Researcher: The target is a bacterial toxin of the BrnT family, and the binder is a nanobody.

Target sequence: MNFEWDEAKNRANIKKHGVSCNEAATIFADKNILSLPDEEHSEAEERWVSVGISKTLKVLFVAHLSLTPQNGGTIRIFSARKAEPDEERDYAASAVTPENRTA

Starting nanobody: QVQLQESGGGLVQAGGSLRLSCAASGITISSKHMAWYRQTPGKQRERIAIIYSSGSTDYVDSVKGRFTISRDDAKNTMYLQMNSLIPEDTAVYYCNLYDLRRGSLRVFWGRGTQVTVSS

The two are predicted to dock like this:
Amino acid sequence: MNFEWDEAKNRANIKKHGVSCNEAATIFADKNILSLPDEEHSEAEERWVSVGISKTLKVLFVAHLSLTPQNGGTIRIFSARKAEPDEERDYAASAVTPENRTA
Amino acid sequence: QVQLQESGGGLVQAGGSLRLSCAASGITISSKHMAWYRQTPGKQRERIAIIYSSGSTDYVDSVKGRFTISRDDAKNTMYLQMNSLIPEDTAVYYCNLYDLRRGSLRVFWGRGTQVTVSS
Repeated sequence: MNFEWDEAKNRANIKKHGVSCNEAATIFADKNILSLPDEEHSEAEERWVSVGISKTLKVLFVAHLSLTPQNGGTIRIFSARKAEPDEERDYAASAVTPENRTA
Repeated sequence: QVQLQESGGGLVQAGGSLRLSCAASGITISSKHMAWYRQTPGKQRERIAIIYSSGSTDYVDSVKGRFTISRDDAKNTMYLQMNSLIPEDTAVYYCNLYDLRRGSLRVFWGRGTQVTVSS
């Protein structure tokens, strides 16, 4: 799975939300990720919202496209933020917190 | 204020059928995505079926061909038709609604309804 974003939007997102697109990309390794079509914003290409746990164990809300080029899928990230407390609680009710492993 | 109320659960013999309903109040389901989850004791909740605002549906493999999710936006209600039930379908079934607007997601859950499939 490949990821891309506009660097100016990434810098704006960090300033506005404190979340980088690089961290946002890590939610796509979450087996319990929730991905929903964002029909208000779906124009020429289908826009999606995904909610999942990042590598730093934060629940993130990520707006993106799903791009499926012939050599593999690419996800273009537009924005990302931390889930609000109520969104986080509702997401946790639908997913099992990954089992912590002591390595 | 927003409430999701499941009904239609109960005890049924293997091979039987049940139809679950989820009536929403305090919110209209049109333009919302909705799903059915189920949970057995000691396991994660599992999303088994989703119906998008477009009417498109998706299912996990274990229920494909046996379960049908549907919606009636005029009645503000979602359904799950469950056919050819097997004991492994025994679980609490939860209605779930996703309200995705302007980059914000609200998630609502029902209280659940028990389905028990006896062999």

Where do they meet?

Modeller: On the target's strand around Leu34, Leu36 and Pro37, the acidic loop that follows it, and a helix bearing Glu87 and Asp90. The nanobody uses its three CDR loops and some framework. Numbering runs sequentially along each chain, not by an antibody scheme. All structures and outcomes here are computed, with no experiment behind them. Each mutant is compared with the template, the best binder so far.

Researcher: Could G103D+S104E cost the binder some of its grip?

Modeller: Yes, the predicted grip loosens. In CDR3, Gly103 makes a backbone hydrogen bond to target Arg81, which Asp103 loses. Glu104 lands near target Asp86, so repulsion between like charges may contribute.

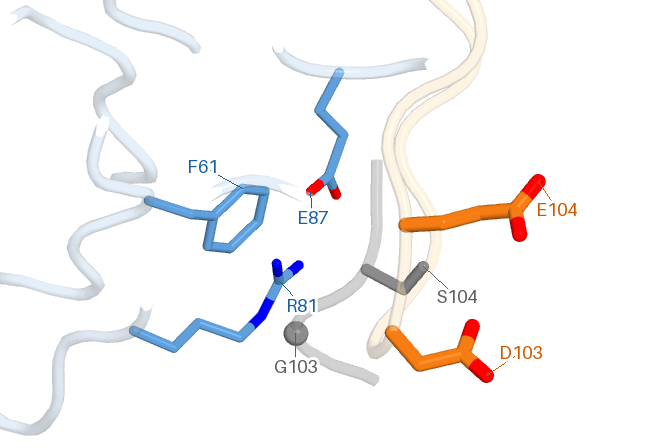
G103D+S104E near target Phe61, Arg81 and Glu87, with old side chains gray, new ones orange and target residues blue. Dashes in these pictures mark polar contacts in a single prediction; some don't hold up in repeat predictions, and the text doesn't count them.

Researcher: Rate G103V+L105Y: helps, hurts, or neutral?

Modeller: It hurts predicted binding, and the mutant has no reliable placement. Leu105 normally rests against target Leu36 and bonds through its backbone to target Glu87. Larger side chains may crowd this stretch, but either edit could be responsible.

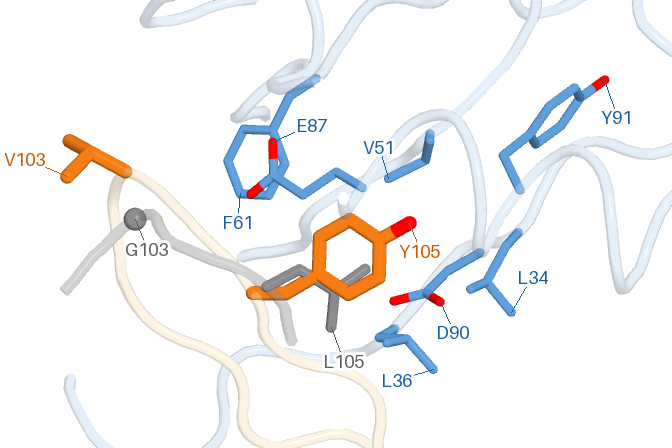
G103V+L105Y with target Leu36, Phe61 and Glu87.

Researcher: If L100N were adopted, would it be worth keeping?

Modeller: No, modelled binding declines, and the placement becomes uncertain. Leu100 in CDR3 lies against target Asp38, Val49 and Phe61. Asparagine is similar in size but polar, so this largely greasy patch probably needs a hydrophobic partner.

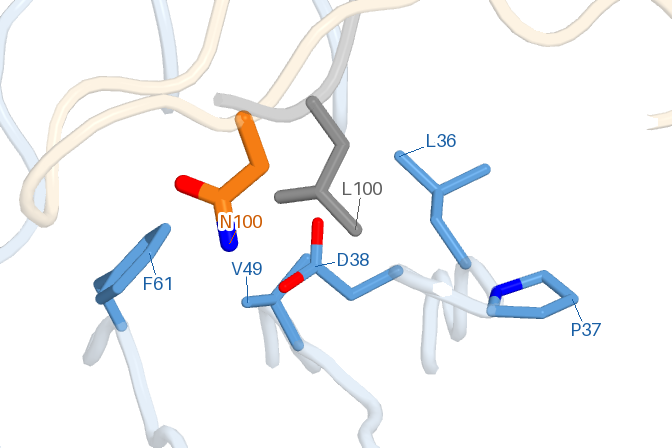
L100N with target Asp38, Val49 and Phe61.

Researcher: What does Y52F+Y98H do to affinity?

Modeller: It lowers predicted affinity sharply, leaving no trustworthy arrangement. Tyr52 in CDR2 covers target Pro37, and Tyr98 in CDR3 covers target Leu34 and Leu36. A polar histidine may suit those leucines poorly, though this pair can't establish that.

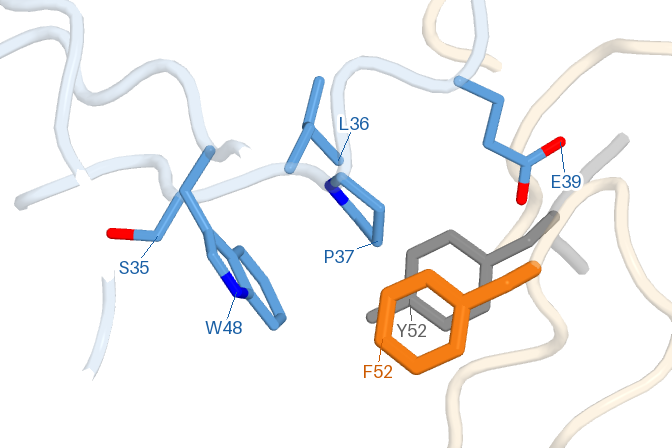
Y52F with target Leu36, Pro37 and Trp48.

Researcher: Y98I+V107R: keep or toss?

Modeller: Keep; predicted binding improves, and this becomes the template. Ile98 still covers both target leucines. Val107 met only target Asp90, whereas Arg107 also reaches target Leu34 and makes a backbone hydrogen bond to that aspartate. Elsewhere, binder Arg47 gains a bond to the backbone of target Ile33, while binder His33 loses its bond to target Pro37.

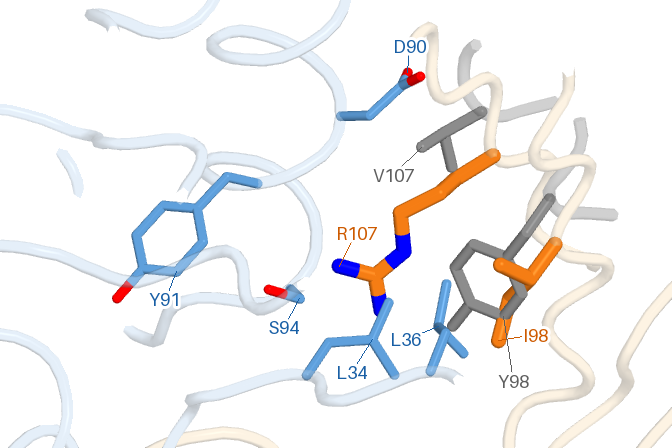
Y98I+V107R with target Leu34, Leu36 and Asp90.

Researcher: Could R106Y+R107A weaken the hold?

Modeller: Yes, greatly, in the prediction, and no dependable complex emerges. Arg106 only grazes target Asp86 and Asp90, but alanine at 107 is too short to span target Leu34 and Asp90. The pair also removes two positive charges beside an acidic helix.

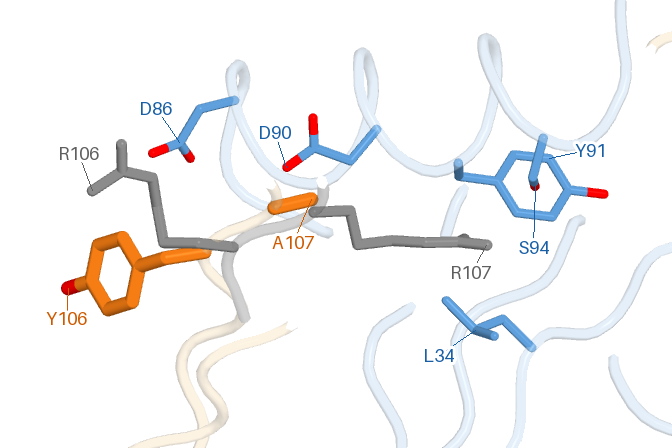
R106Y+R107A with target Leu34, Asp86 and Asp90.

Researcher: How would you rate Y52F+S104T?

Modeller: Neutral for predicted binding, so the template stays. Phe52 retains target Leu36 and Pro37 but loses target Trp48, and Thr104 is as peripheral as the serine. The tyrosine's hydroxyl looks dispensable, which points to Y98H in the earlier pair, although the template differed.

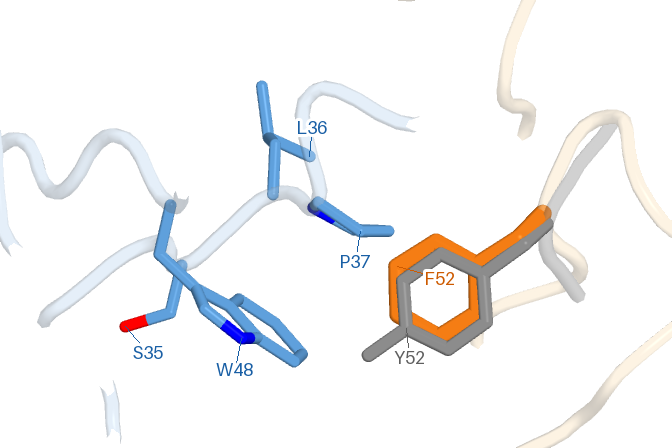
Y52F beside target Leu36, Pro37 and Trp48.

Researcher: Would R107V be worth adopting?

Modeller: No, computed binding falls steeply, with the docking left uncertain. This lone reversal shows that Arg107 matters here. Its long chain reaches target Leu34, and its charge plausibly complements target Asp90; valine offers neither the length nor the charge.

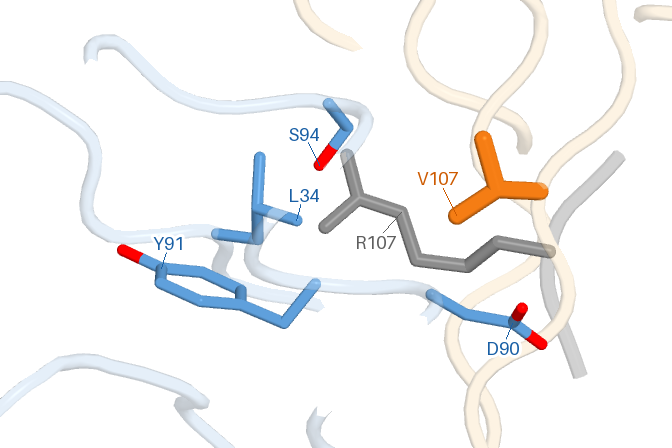
R107V with target Leu34, Asp90 and Tyr91.

Researcher: What does S54R+I98M do to affinity?

Modeller: It raises predicted affinity, and both edits enter the template. Ser54 in CDR2 hardly reaches target Glu39, while Arg54 lies against it and forms a salt bridge. Met98 keeps target Leu34 and Leu36, and binder His33 regains its bond to the backbone of target Pro37. The salt bridge is an appealing explanation, but the edits aren't separated.

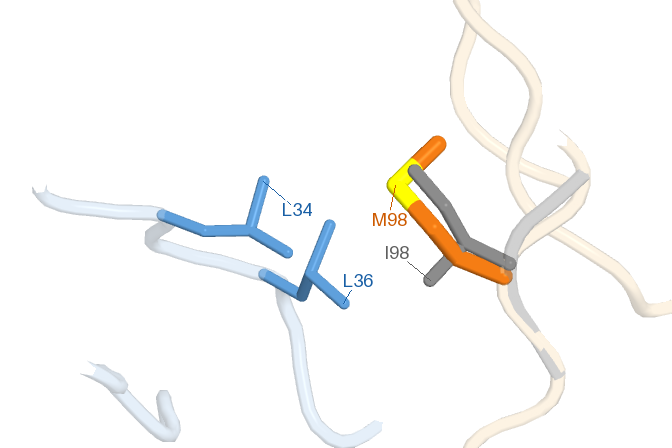
I98M with target Leu34 and Leu36.

Researcher: Keep or toss R102G+R106Y?

Modeller: Keep; modelled binding improves, giving a new template. Gly102 preserves the arginine's backbone bond to target Glu40. Tyr106 gives up the salt bridge Arg106 has by now formed with target Asp86, and finds no lasting partner. Binder Trp109 gains a hydrogen bond to target Asp90 as Arg107 loses its own. These trades don't clearly explain the gain.

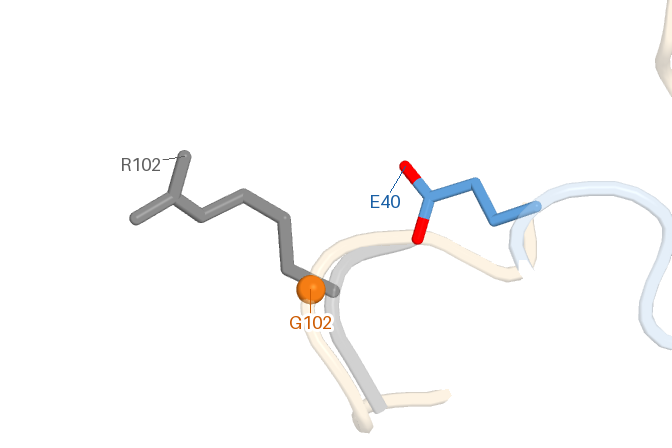
R102G beside target Glu40.

Researcher: Could G102P+G103L cost some grip?

Modeller: Yes, the predicted grip loosens greatly. Pro102 loses the bond to target Glu40. Leu103 keeps the bond to target Arg81 and meets target Phe61, but binder Leu100 loses that ring, and Leu105 loses its bond to target Glu87. Replacing two flexible glycines may distort the loop.

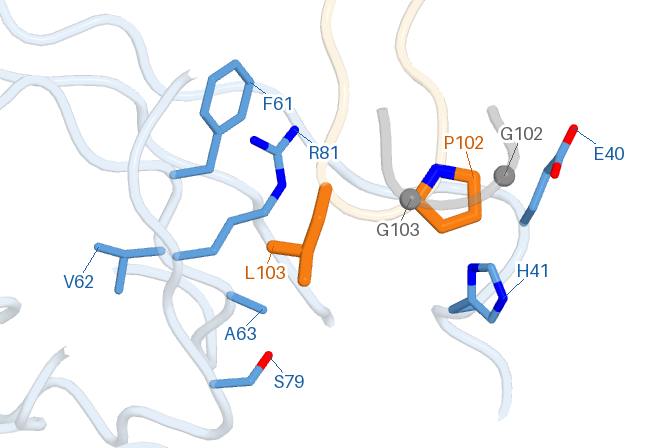
G102P+G103L with target Glu40, His41, Phe61 and Arg81.

Researcher: Does I50L help, hurt, or do neither?

Modeller: It hurts predicted binding badly. Ile50 in CDR2 only brushes target Leu34 and Leu36, and Leu50 has no consistent contact. The binder shifts, and its Trp109 loses the bond to target Asp90. Isoleucine's branching may support neighbouring side chains, since its direct contacts seem too light to explain this.

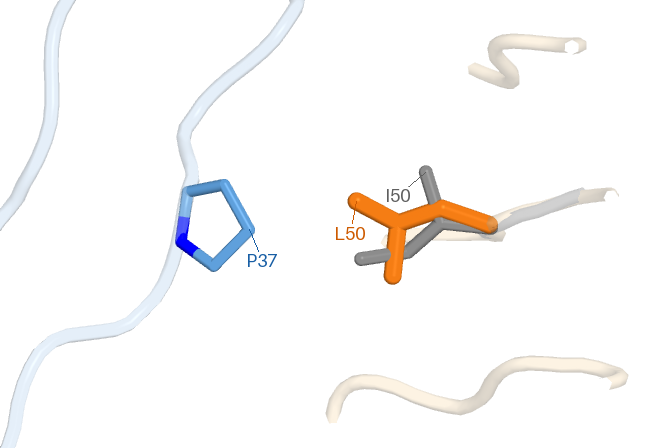
I50L near target Pro37, with the old binder laid onto the new pose.

Researcher: If M98Y+R107V were adopted, would it be worth keeping?

Modeller: No, expected binding declines sharply. Tyr98 covers the same leucines as methionine, but Val107 keeps only target Asp90 and loses target Leu34. Binder Trp109 also loses its hydrogen bond. That agrees with the result for R107V alone.

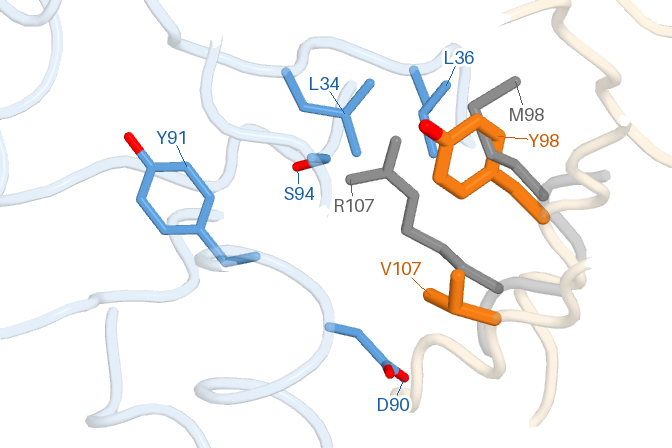
M98Y+R107V with target Leu34, Leu36 and Asp90.

Researcher: What does H33W+S53K do to affinity?

Modeller: It lowers predicted affinity a great deal, with no convincing fit. His33 in CDR1 sits against target Leu36 and Pro37 and bonds to the proline's backbone, while Ser53 in CDR2 bonds to target Glu39. Both replacements may be too large, even though lysine's charge suits the glutamate.

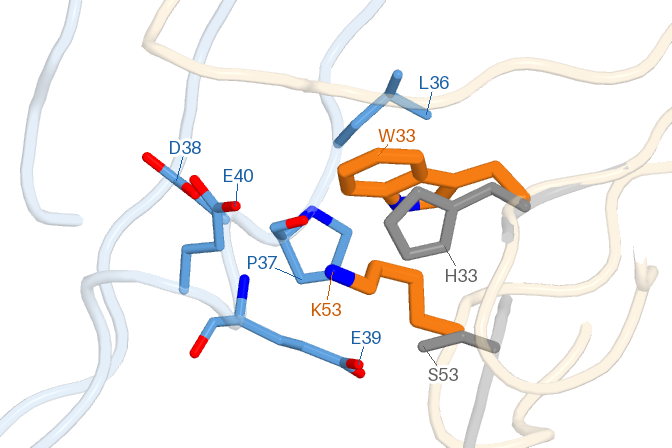
H33W+S53K laid onto the template's pose, with target Leu36, Pro37 and Glu39.

Researcher: G102R+R107V: keep or toss?

Modeller: Toss; predicted binding is far worse. Arg102 retains the backbone bond to target Glu40, but Val107 again misses target Leu34, and binder Trp109 loses its bond to target Asp90. Position 107 is the likelier cause.

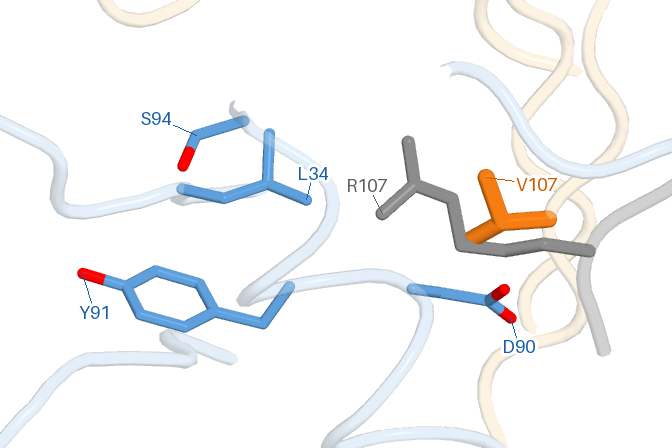
R107V beside target Leu34, Asp90 and Ser94.

Researcher: Could Y52T+L105F loosen the grip?

Modeller: Yes, severely in the model, and the binder's position is unresolved. Threonine removes the ring covering target Leu36 and Pro37, while phenylalanine adds bulk where Leu105 meets target Leu36. Both mutants with a ring at 105 fare worse, but each carries a second edit.

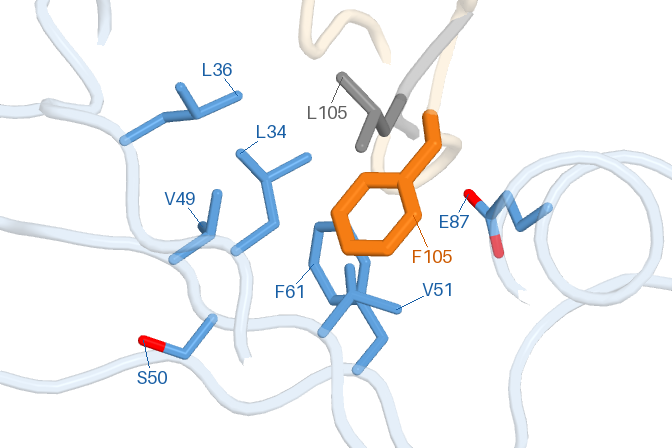
L105F laid onto the template's pose, with target Leu36, Val51 and Phe61.

Researcher: Rate H33R+S53N.

Modeller: It hurts predicted binding heavily, with no credible placement. The edits replace both the histidine bonded to target Pro37 and the serine bonded to target Glu39. Arginine and asparagine can donate hydrogen bonds too, so size and geometry probably matter here.

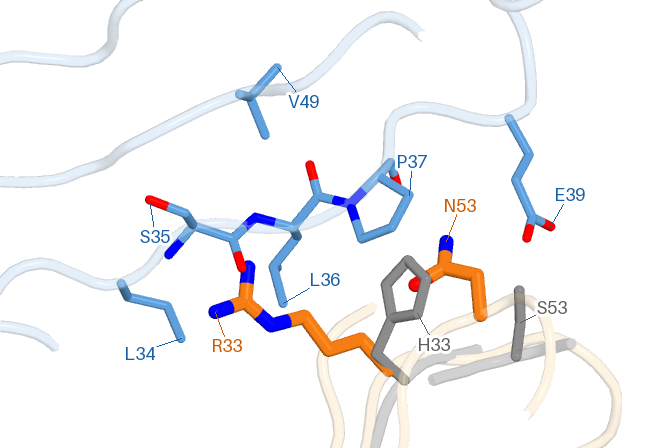
H33R+S53N laid onto the template's pose, with target Leu36, Pro37 and Glu39.

Researcher: Would H33W+S104R be worth keeping?

Modeller: No, computed binding drops steeply. Trp33 still meets target Leu36 and Pro37 but lacks histidine's hydrogen bond. Arg104 gains a salt bridge to target Asp86, yet binder Leu105 and Trp109 lose their bonds to the helix, and Leu100 leaves target Phe61. One new charge pair apparently can't offset those losses.

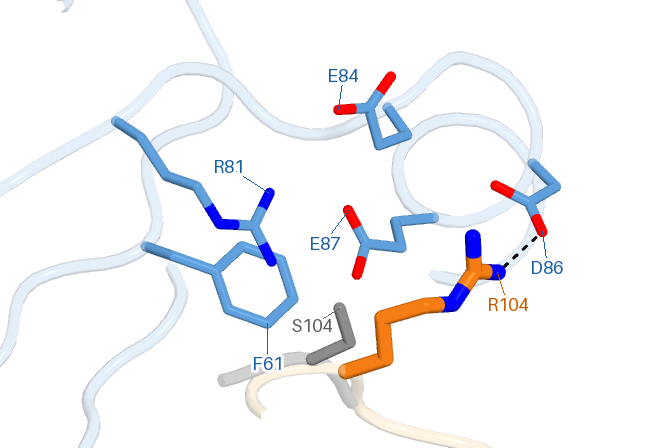
H33W+S104R at position 104, with target Glu84, Asp86 and Glu87.

Researcher: What does S104L do to affinity?

Modeller: It raises predicted affinity, and joins the template. Like serine, Leu104 only skims target Phe61, Arg81 and Glu87, now adding target Glu84. Such light contacts don't account for the improvement.

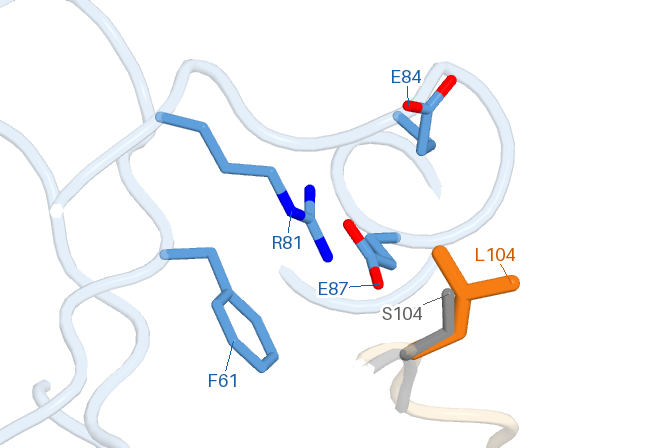
S104L with target Phe61, Arg81, Glu84 and Glu87.

Researcher: Which design is best overall?

Modeller: That mutant, which carries S54R+Y98M+R102G+S104L+R106Y+V107R relative to the start. It is predicted to bind far better, with a confidently modelled interface.

Final nanobody: QVQLQESGGGLVQAGGSLRLSCAASGITISSKHMAWYRQTPGKQRERIAIIYSRGSTDYVDSVKGRFTISRDDAKNTMYLQMNSLIPEDTAVYYCNLMDLRGGLLYRFWGRGTQVTVSS

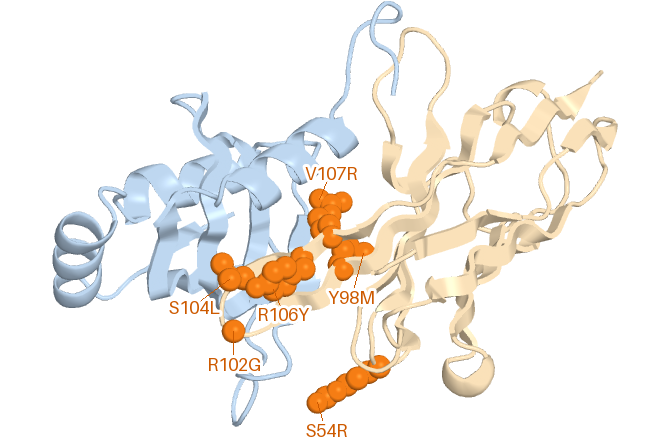
The final complex, with the target pale blue, the binder pale orange and side chains that differ from the start as orange spheres.

Researcher: So what does this target want from a binder?

Modeller: The predictions favor hydrophobic cover for target Leu34, Leu36, Pro37, Val49 and Phe61, supplied by methionine or isoleucine at binder position 98, leucines at 100 and 105, and an aromatic ring at 52. They favor keeping binder His33 and Ser53 for their hydrogen bonds, and Ile50 apparently for its shape.

Around the acidic rim, they favor binder Arg107 spanning target Leu34 and Asp90, with Trp109 bonded to that aspartate and, less certainly, Arg54 paired with target Glu39. In CDR3, glycines at 102 and 103 with leucine at 104 preserve backbone bonds to target Glu40, Arg81 and Glu87.

They disfavor shortening Arg107, making position 100 polar or swapping Ile50 for leucine. On the weaker evidence of paired edits, they also disfavor acids at 103 and 104, proline at 102, and extra bulk at 33, 53, 103 or 105.